Side-chain replacements in a nanobody against the UPF0102 protein SY88_06555

The surface covered by the nanobody comprised a helical stretch, neighbouring strands and loops of the bacterial UPF0102 protein SY88_06555. All structures and binding outcomes described here were computed, and none came from an assay.

Target sequence: MTNKRQELGRKGEEIAASHLLKLGYRIIERNFRCRLGEIDMVAEEAGELVFVEVRTRSSHVFGLPEESVGWDKQARLRRLAQYYLISHRQSQCRCRFDVVSVTMDAQTGKKQVKVIKDAF

Starting nanobody: DVQLVESGGGLVQPGGSLRLSCAASGRPISGYVTGWFRQAPGKAREFVVAINPGGSSADAVSLEGRFTISRDNAKNTVYLQINSLRPEDTAVYYCASLVLEPTRSKSTYGPSGYWGQGTLVTVSS

Residues are numbered sequentially along each chain, not by an antibody convention. All replacements were made in the binder, and each trial was built on and compared with the best design so far, the incumbent.

Trial 1 concerned proline 53 to leucine in CDR2 and serine 97 to aspartate in CDR3. Together they were predicted to hurt binding greatly. Pro53 had rested against target Arg79, while Ser97 had only grazed target Ile86. The variant could not be placed reliably on the target, leaving the cause unknown.

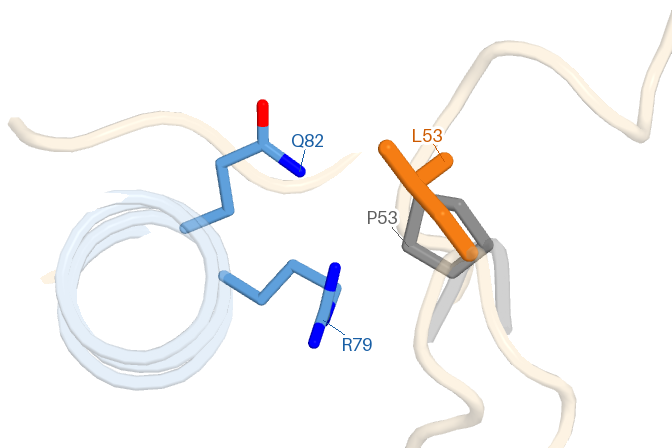
Proline 53 to leucine near target Arg79 and Gln82, overlaid on the earlier pose, with the old side chain gray, the new orange and target residues blue. Here and below, any dashes link polar atoms that lie close in one sampled model; the text counts only contacts that most of the models share.

In trial 2, proline 111 to valine in CDR3 left the modelled hold on the target much tighter. Proline had lain against target Ser91, Gln92 and Cys93. Valine packed against target Leu85, Ser91, Cys93 and Cys95 and formed backbone hydrogen bonds with Gln92 and Cys93. Unlike proline, valine has a backbone NH and favors extended conformations, which probably helped it pair with the target chain. This variant became the incumbent.

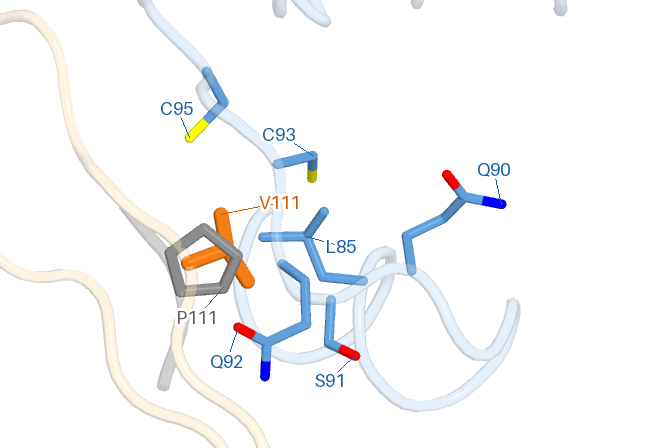
Proline 111 to valine beside target Leu85, Ser91, Gln92, Cys93 and Cys95.

Predicted binding strength in trial 3, with valine 33 to threonine in CDR1 and threonine 108 to lysine in CDR3, was higher than the incumbent's. Thr33 kept valine's packing against target Gln82 and Ile86 and added a hydrogen bond to Gln82. Where Thr108 had made only glancing contact, lysine formed salt bridges with target Glu48 and Asp118, despite the like charge of target Arg96 nearby. Either could explain the gain, and both were carried forward.

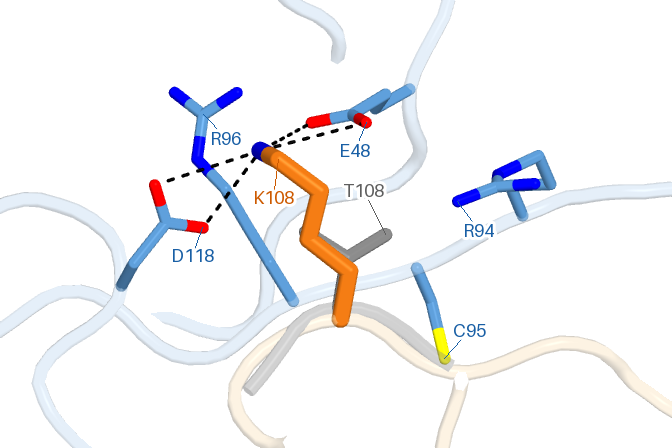
Threonine 108 to lysine near target Glu48, Arg96 and Asp118.

Incorporating threonine 33 to serine and glycine 113 to aspartate (CDR3) in trial 4 was expected to reduce affinity sharply. Serine still hydrogen-bonded to target Gln82 but, lacking threonine's methyl group, lost the packing against Gln82 and Ile86. Gly113 had skimmed target Ser91, whereas aspartate found no lasting partner.

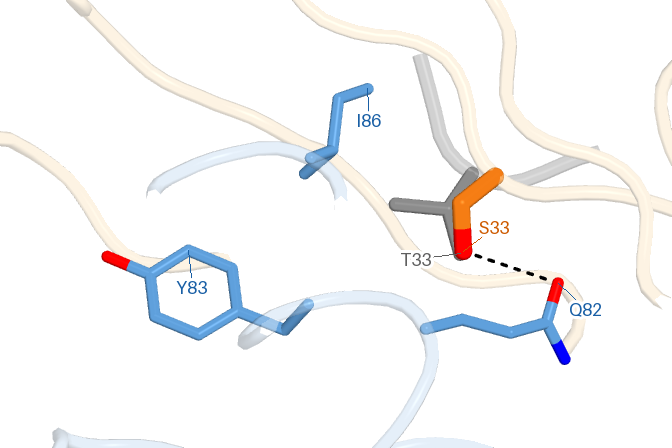
Threonine 33 to serine beside target Gln82, Tyr83 and Ile86.

Trial 5 examined tyrosine 109 to asparagine and valine 111 to tyrosine, both in CDR3. The pair was computed to harm binding severely. Tyr109 had hydrogen-bonded to target Arg78, packed against Arg78, Phe97 and Phe120, and paired with the backbone of Cys95, next to Val111's pairing with target Cys93. No dependable model of the complex emerged, so the damage could not be traced.

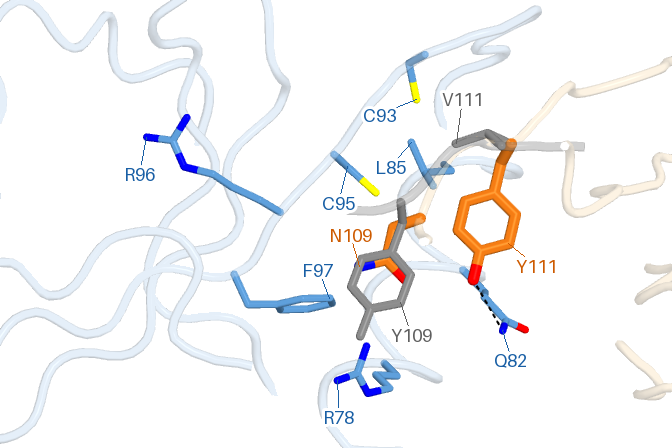
Tyrosine 109 to asparagine and valine 111 to tyrosine near target Arg78, Leu85, Cys93, Cys95 and Phe97.

In trial 6, threonine 33 to serine with serine 56 to leucine (CDR2) left the predicted hold looser. This time Ser33 kept contact with target Ile86 but lost Gln82. Leu56 packed against target Leu36, which serine had only brushed, although binder Ala58 lost that same partner, so little may have been gained there.

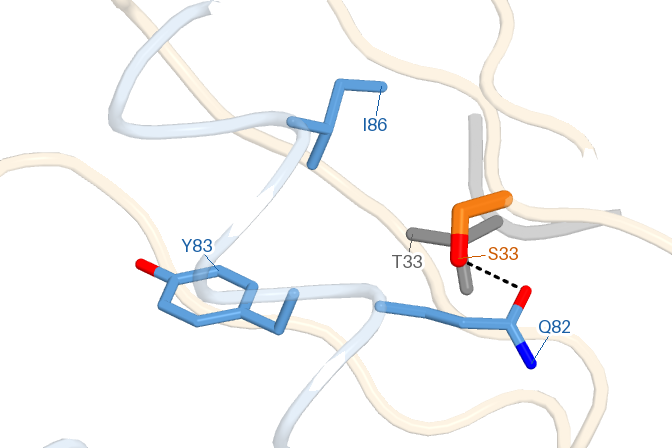
Threonine 33 to serine with target Gln82, Tyr83 and Ile86.

Computed binding strength in trial 7, with valine 111 to tyrosine alone, fell far below the incumbent's. Tyrosine retained the backbone bond to target Cys93 and added a hydrogen bond to Gln90. However, binder Thr33, Pro53 and Leu100 each lost packing against the target helix, suggesting that the bulky ring disturbed the wider fit. This replacement alone might have accounted for trial 5.

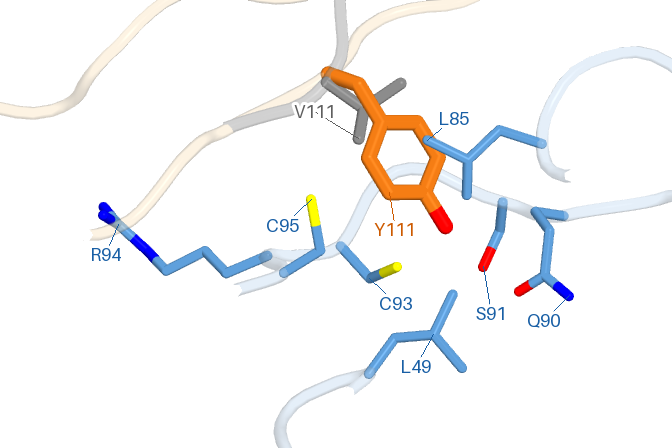
Valine 111 to tyrosine among target Leu85, Gln90, Cys93 and Cys95.

Introducing alanine 96 to leucine and glycine 113 to leucine, both in CDR3, was predicted to boost affinity in trial 8. The original small residues had scarcely reached the target. Leu96 now packed against target Ile86 and Gln90, and Leu113 against target Gln90, Ser91 and Gln92, plausibly filling empty space. Binder Arg45 also no longer lay close to the like-charged target Arg89. Both leucines entered the incumbent, their separate contributions unresolved.

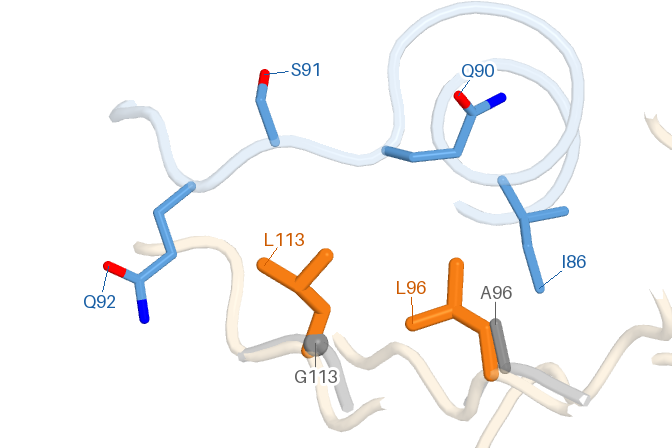
Glycine 113 to leucine and alanine 96 to leucine beside target Ile86, Gln90, Ser91 and Gln92.

Trial 9 paired glycine 54 to glutamate in CDR2 with leucine 100 to phenylalanine in CDR3. The combination hurt predicted binding. Glutamate reached target Arg79, which glycine had not, but formed no salt bridge. Phe100 kept leucine's packing against target Gln82, Cys95 and Phe97 and added Leu85, yet lost the backbone hydrogen bond to Gln82. The ring may have fitted poorly, or the loss of glycine's flexibility may have mattered.

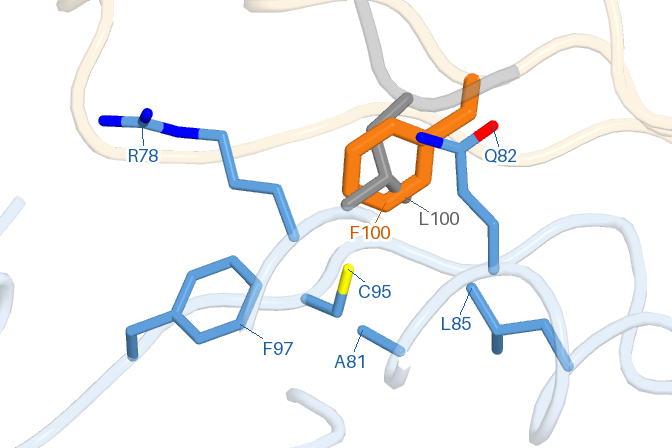
Leucine 100 to phenylalanine near target Gln82, Leu85, Cys95 and Phe97.

In trial 10, asparagine 52 to aspartate in CDR2 left the modelled hold about as it was. Asparagine had grazed target Leu36, while aspartate formed a salt bridge with target Arg79. The cost of stripping water from the charges, or binder Thr33's lost packing against target Gln82, may have offset it. The incumbent was retained.

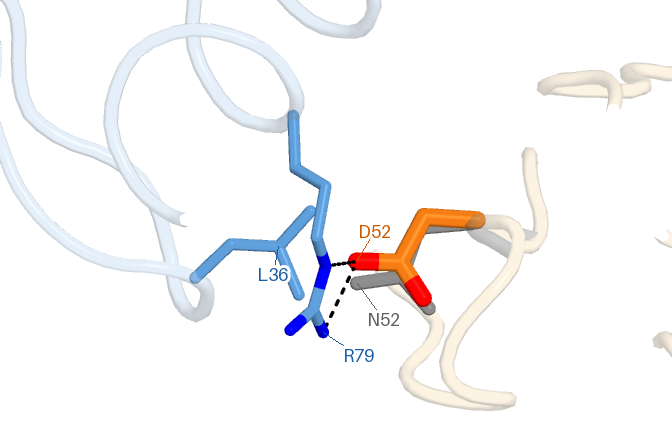
Asparagine 52 to aspartate near target Leu36 and Arg79.

Predicted binding strength in trial 11, with alanine 58 to tyrosine in CDR2, was roughly level with the incumbent's. Tyrosine kept alanine's contacts with target Leu36 and Tyr83 and extended to Cys34 and Arg35. Binder Phe47 meanwhile lost target Tyr83, so one contact may have been traded for another. The replacement was not kept.

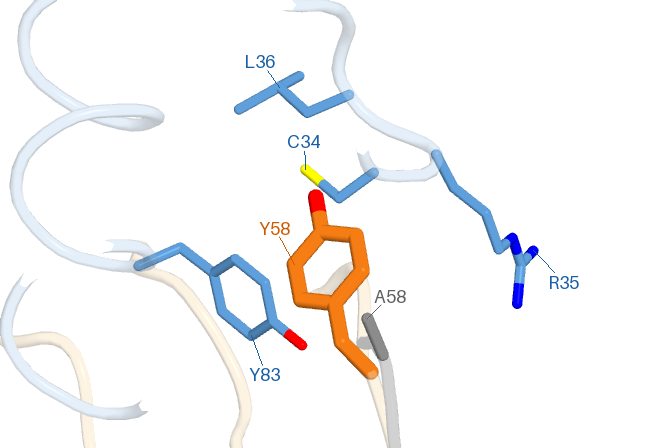
Alanine 58 to tyrosine beside target Cys34, Arg35, Leu36 and Tyr83.

Incorporating serine 56 to aspartate in trial 12 was not expected to alter affinity appreciably. Both side chains made only marginal contact with target Leu36, and the new charge found no partner. Serine was retained.

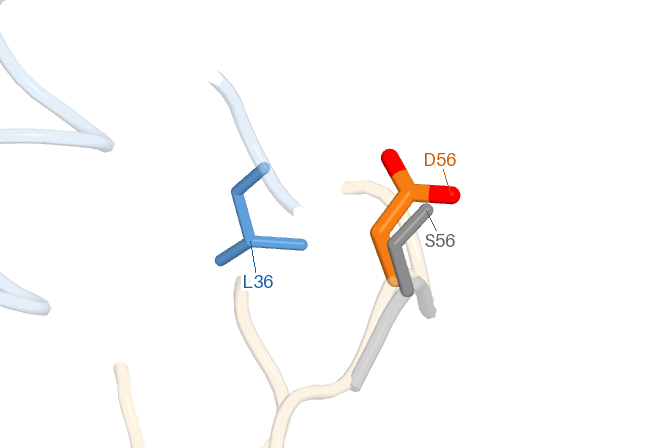
Serine 56 to aspartate near target Leu36.

Trial 13 concerned threonine 33 to leucine and leucine 100 to valine. These were predicted to impair binding greatly. Leu33 preserved the packing against target Gln82 and Ile86 but had no hydroxyl for the hydrogen bond. The shorter Val100 no longer reached target Cys95 or Phe97 and lost the backbone bond to Gln82. Either could have been responsible.

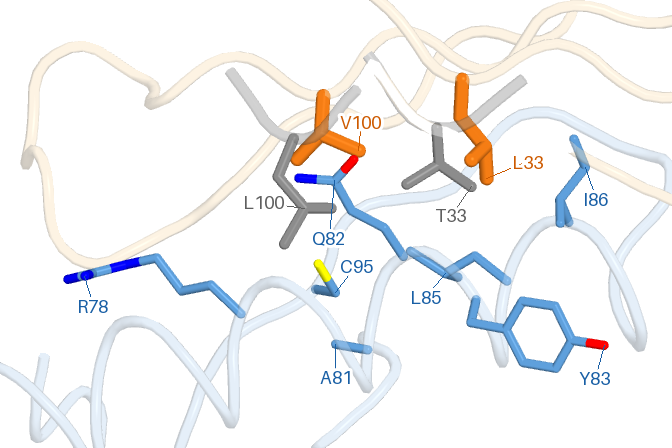
Leucine 100 to valine and threonine 33 to leucine near target Gln82, Ile86 and Cys95.

In trial 14, threonine 34 to leucine (CDR1) with tyrosine 109 to phenylalanine loosened the computed hold. Position 34 hardly met target Ile86 in either form. Phe109 kept target Phe97 and the backbone pairing with Cys95, but lost tyrosine's packing and hydrogen bonds with target Arg78 and Phe120. The missing hydroxyl was the likelier cause, although an effect of Leu34 on the nanobody's fold was not excluded.

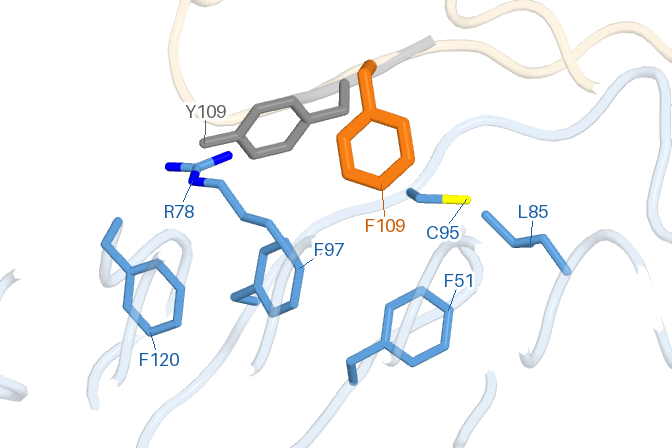
Tyrosine 109 to phenylalanine among target Arg78, Leu85, Cys95, Phe97 and Phe120.

Modelled binding strength in trial 15, with threonine 33 to phenylalanine and leucine 113 to glutamine, was far lower than the incumbent's. Phe33 spread across target Leu36, Arg79, Gln82 and Tyr83, giving up Ile86 and the hydrogen bond to Gln82. Gln113 kept none of leucine's contacts with the target loop from Gln90 to Gln92. Crowding at the helix and release of the loop may both have contributed.

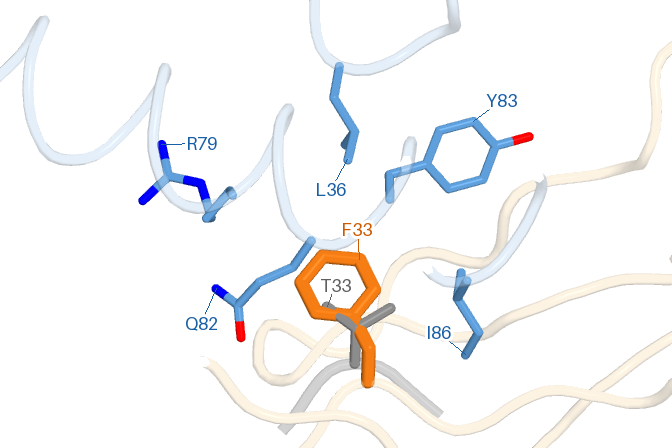
Threonine 33 to phenylalanine near target Leu36, Arg79, Gln82, Tyr83 and Ile86.

Introducing leucine 96 to phenylalanine in trial 16 was predicted to reduce affinity markedly. The ring kept target Ile86 but lost Gln90, as did binder Phe37, while binder Thr33 lost its packing against the helix. A space that suited leucine was apparently too tight for phenylalanine.

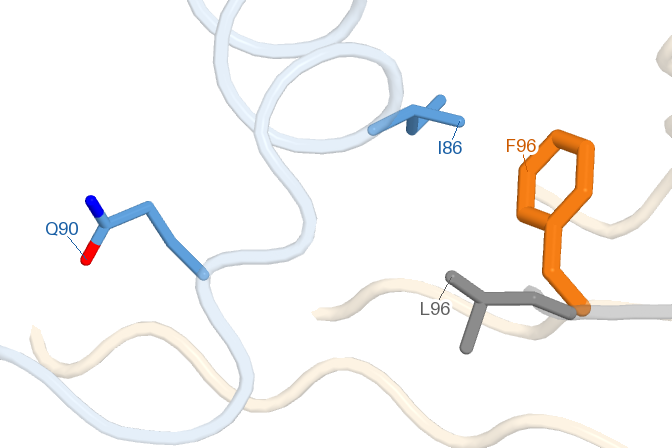
Leucine 96 to phenylalanine beside target Ile86 and Gln90.

The best design overall was that of trial 8, carrying Thr33, Leu96, Lys108, Val111 and Leu113. It was predicted to bind far better than the starting nanobody, with a confidently modelled interface.

Final nanobody: DVQLVESGGGLVQPGGSLRLSCAASGRPISGYTTGWFRQAPGKAREFVVAINPGGSSADAVSLEGRFTISRDNAKNTVYLQINSLRPEDTAVYYCLSLVLEPTRSKSKYGVSLYWGQGTLVTVSS

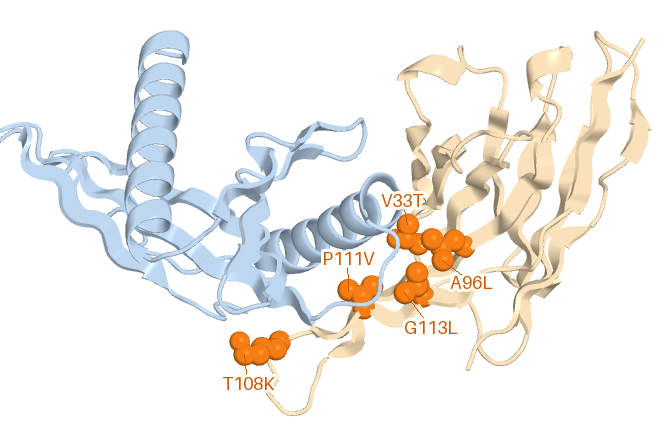
The final complex, with the target pale blue, the binder pale orange and side chains differing from the start as orange spheres.

The predictions favored a binder that gripped the target helix around Gln82, Leu85 and Ile86 while pairing its CDR3 backbone with target Cys93 and Cys95. On the binder, the clearest preferences were for a compact, branched residue at 111 and an aliphatic rather than aromatic one at 96. Trials with paired replacements also favored threonine at 33 for packing and hydrogen bonding, leucines at 100 and 113, a positive charge at 108 facing target Glu48 and Asp118, and tyrosine's ring and hydroxyl at 109. Extra charge or bulk at CDR2 positions 52, 56 and 58 brought no predicted gain. The changes to avoid were aromatic rings at 96 and 111 and, less certainly, rings at 33 and 100, smaller side chains at either of those two positions, and polar side chains at 113.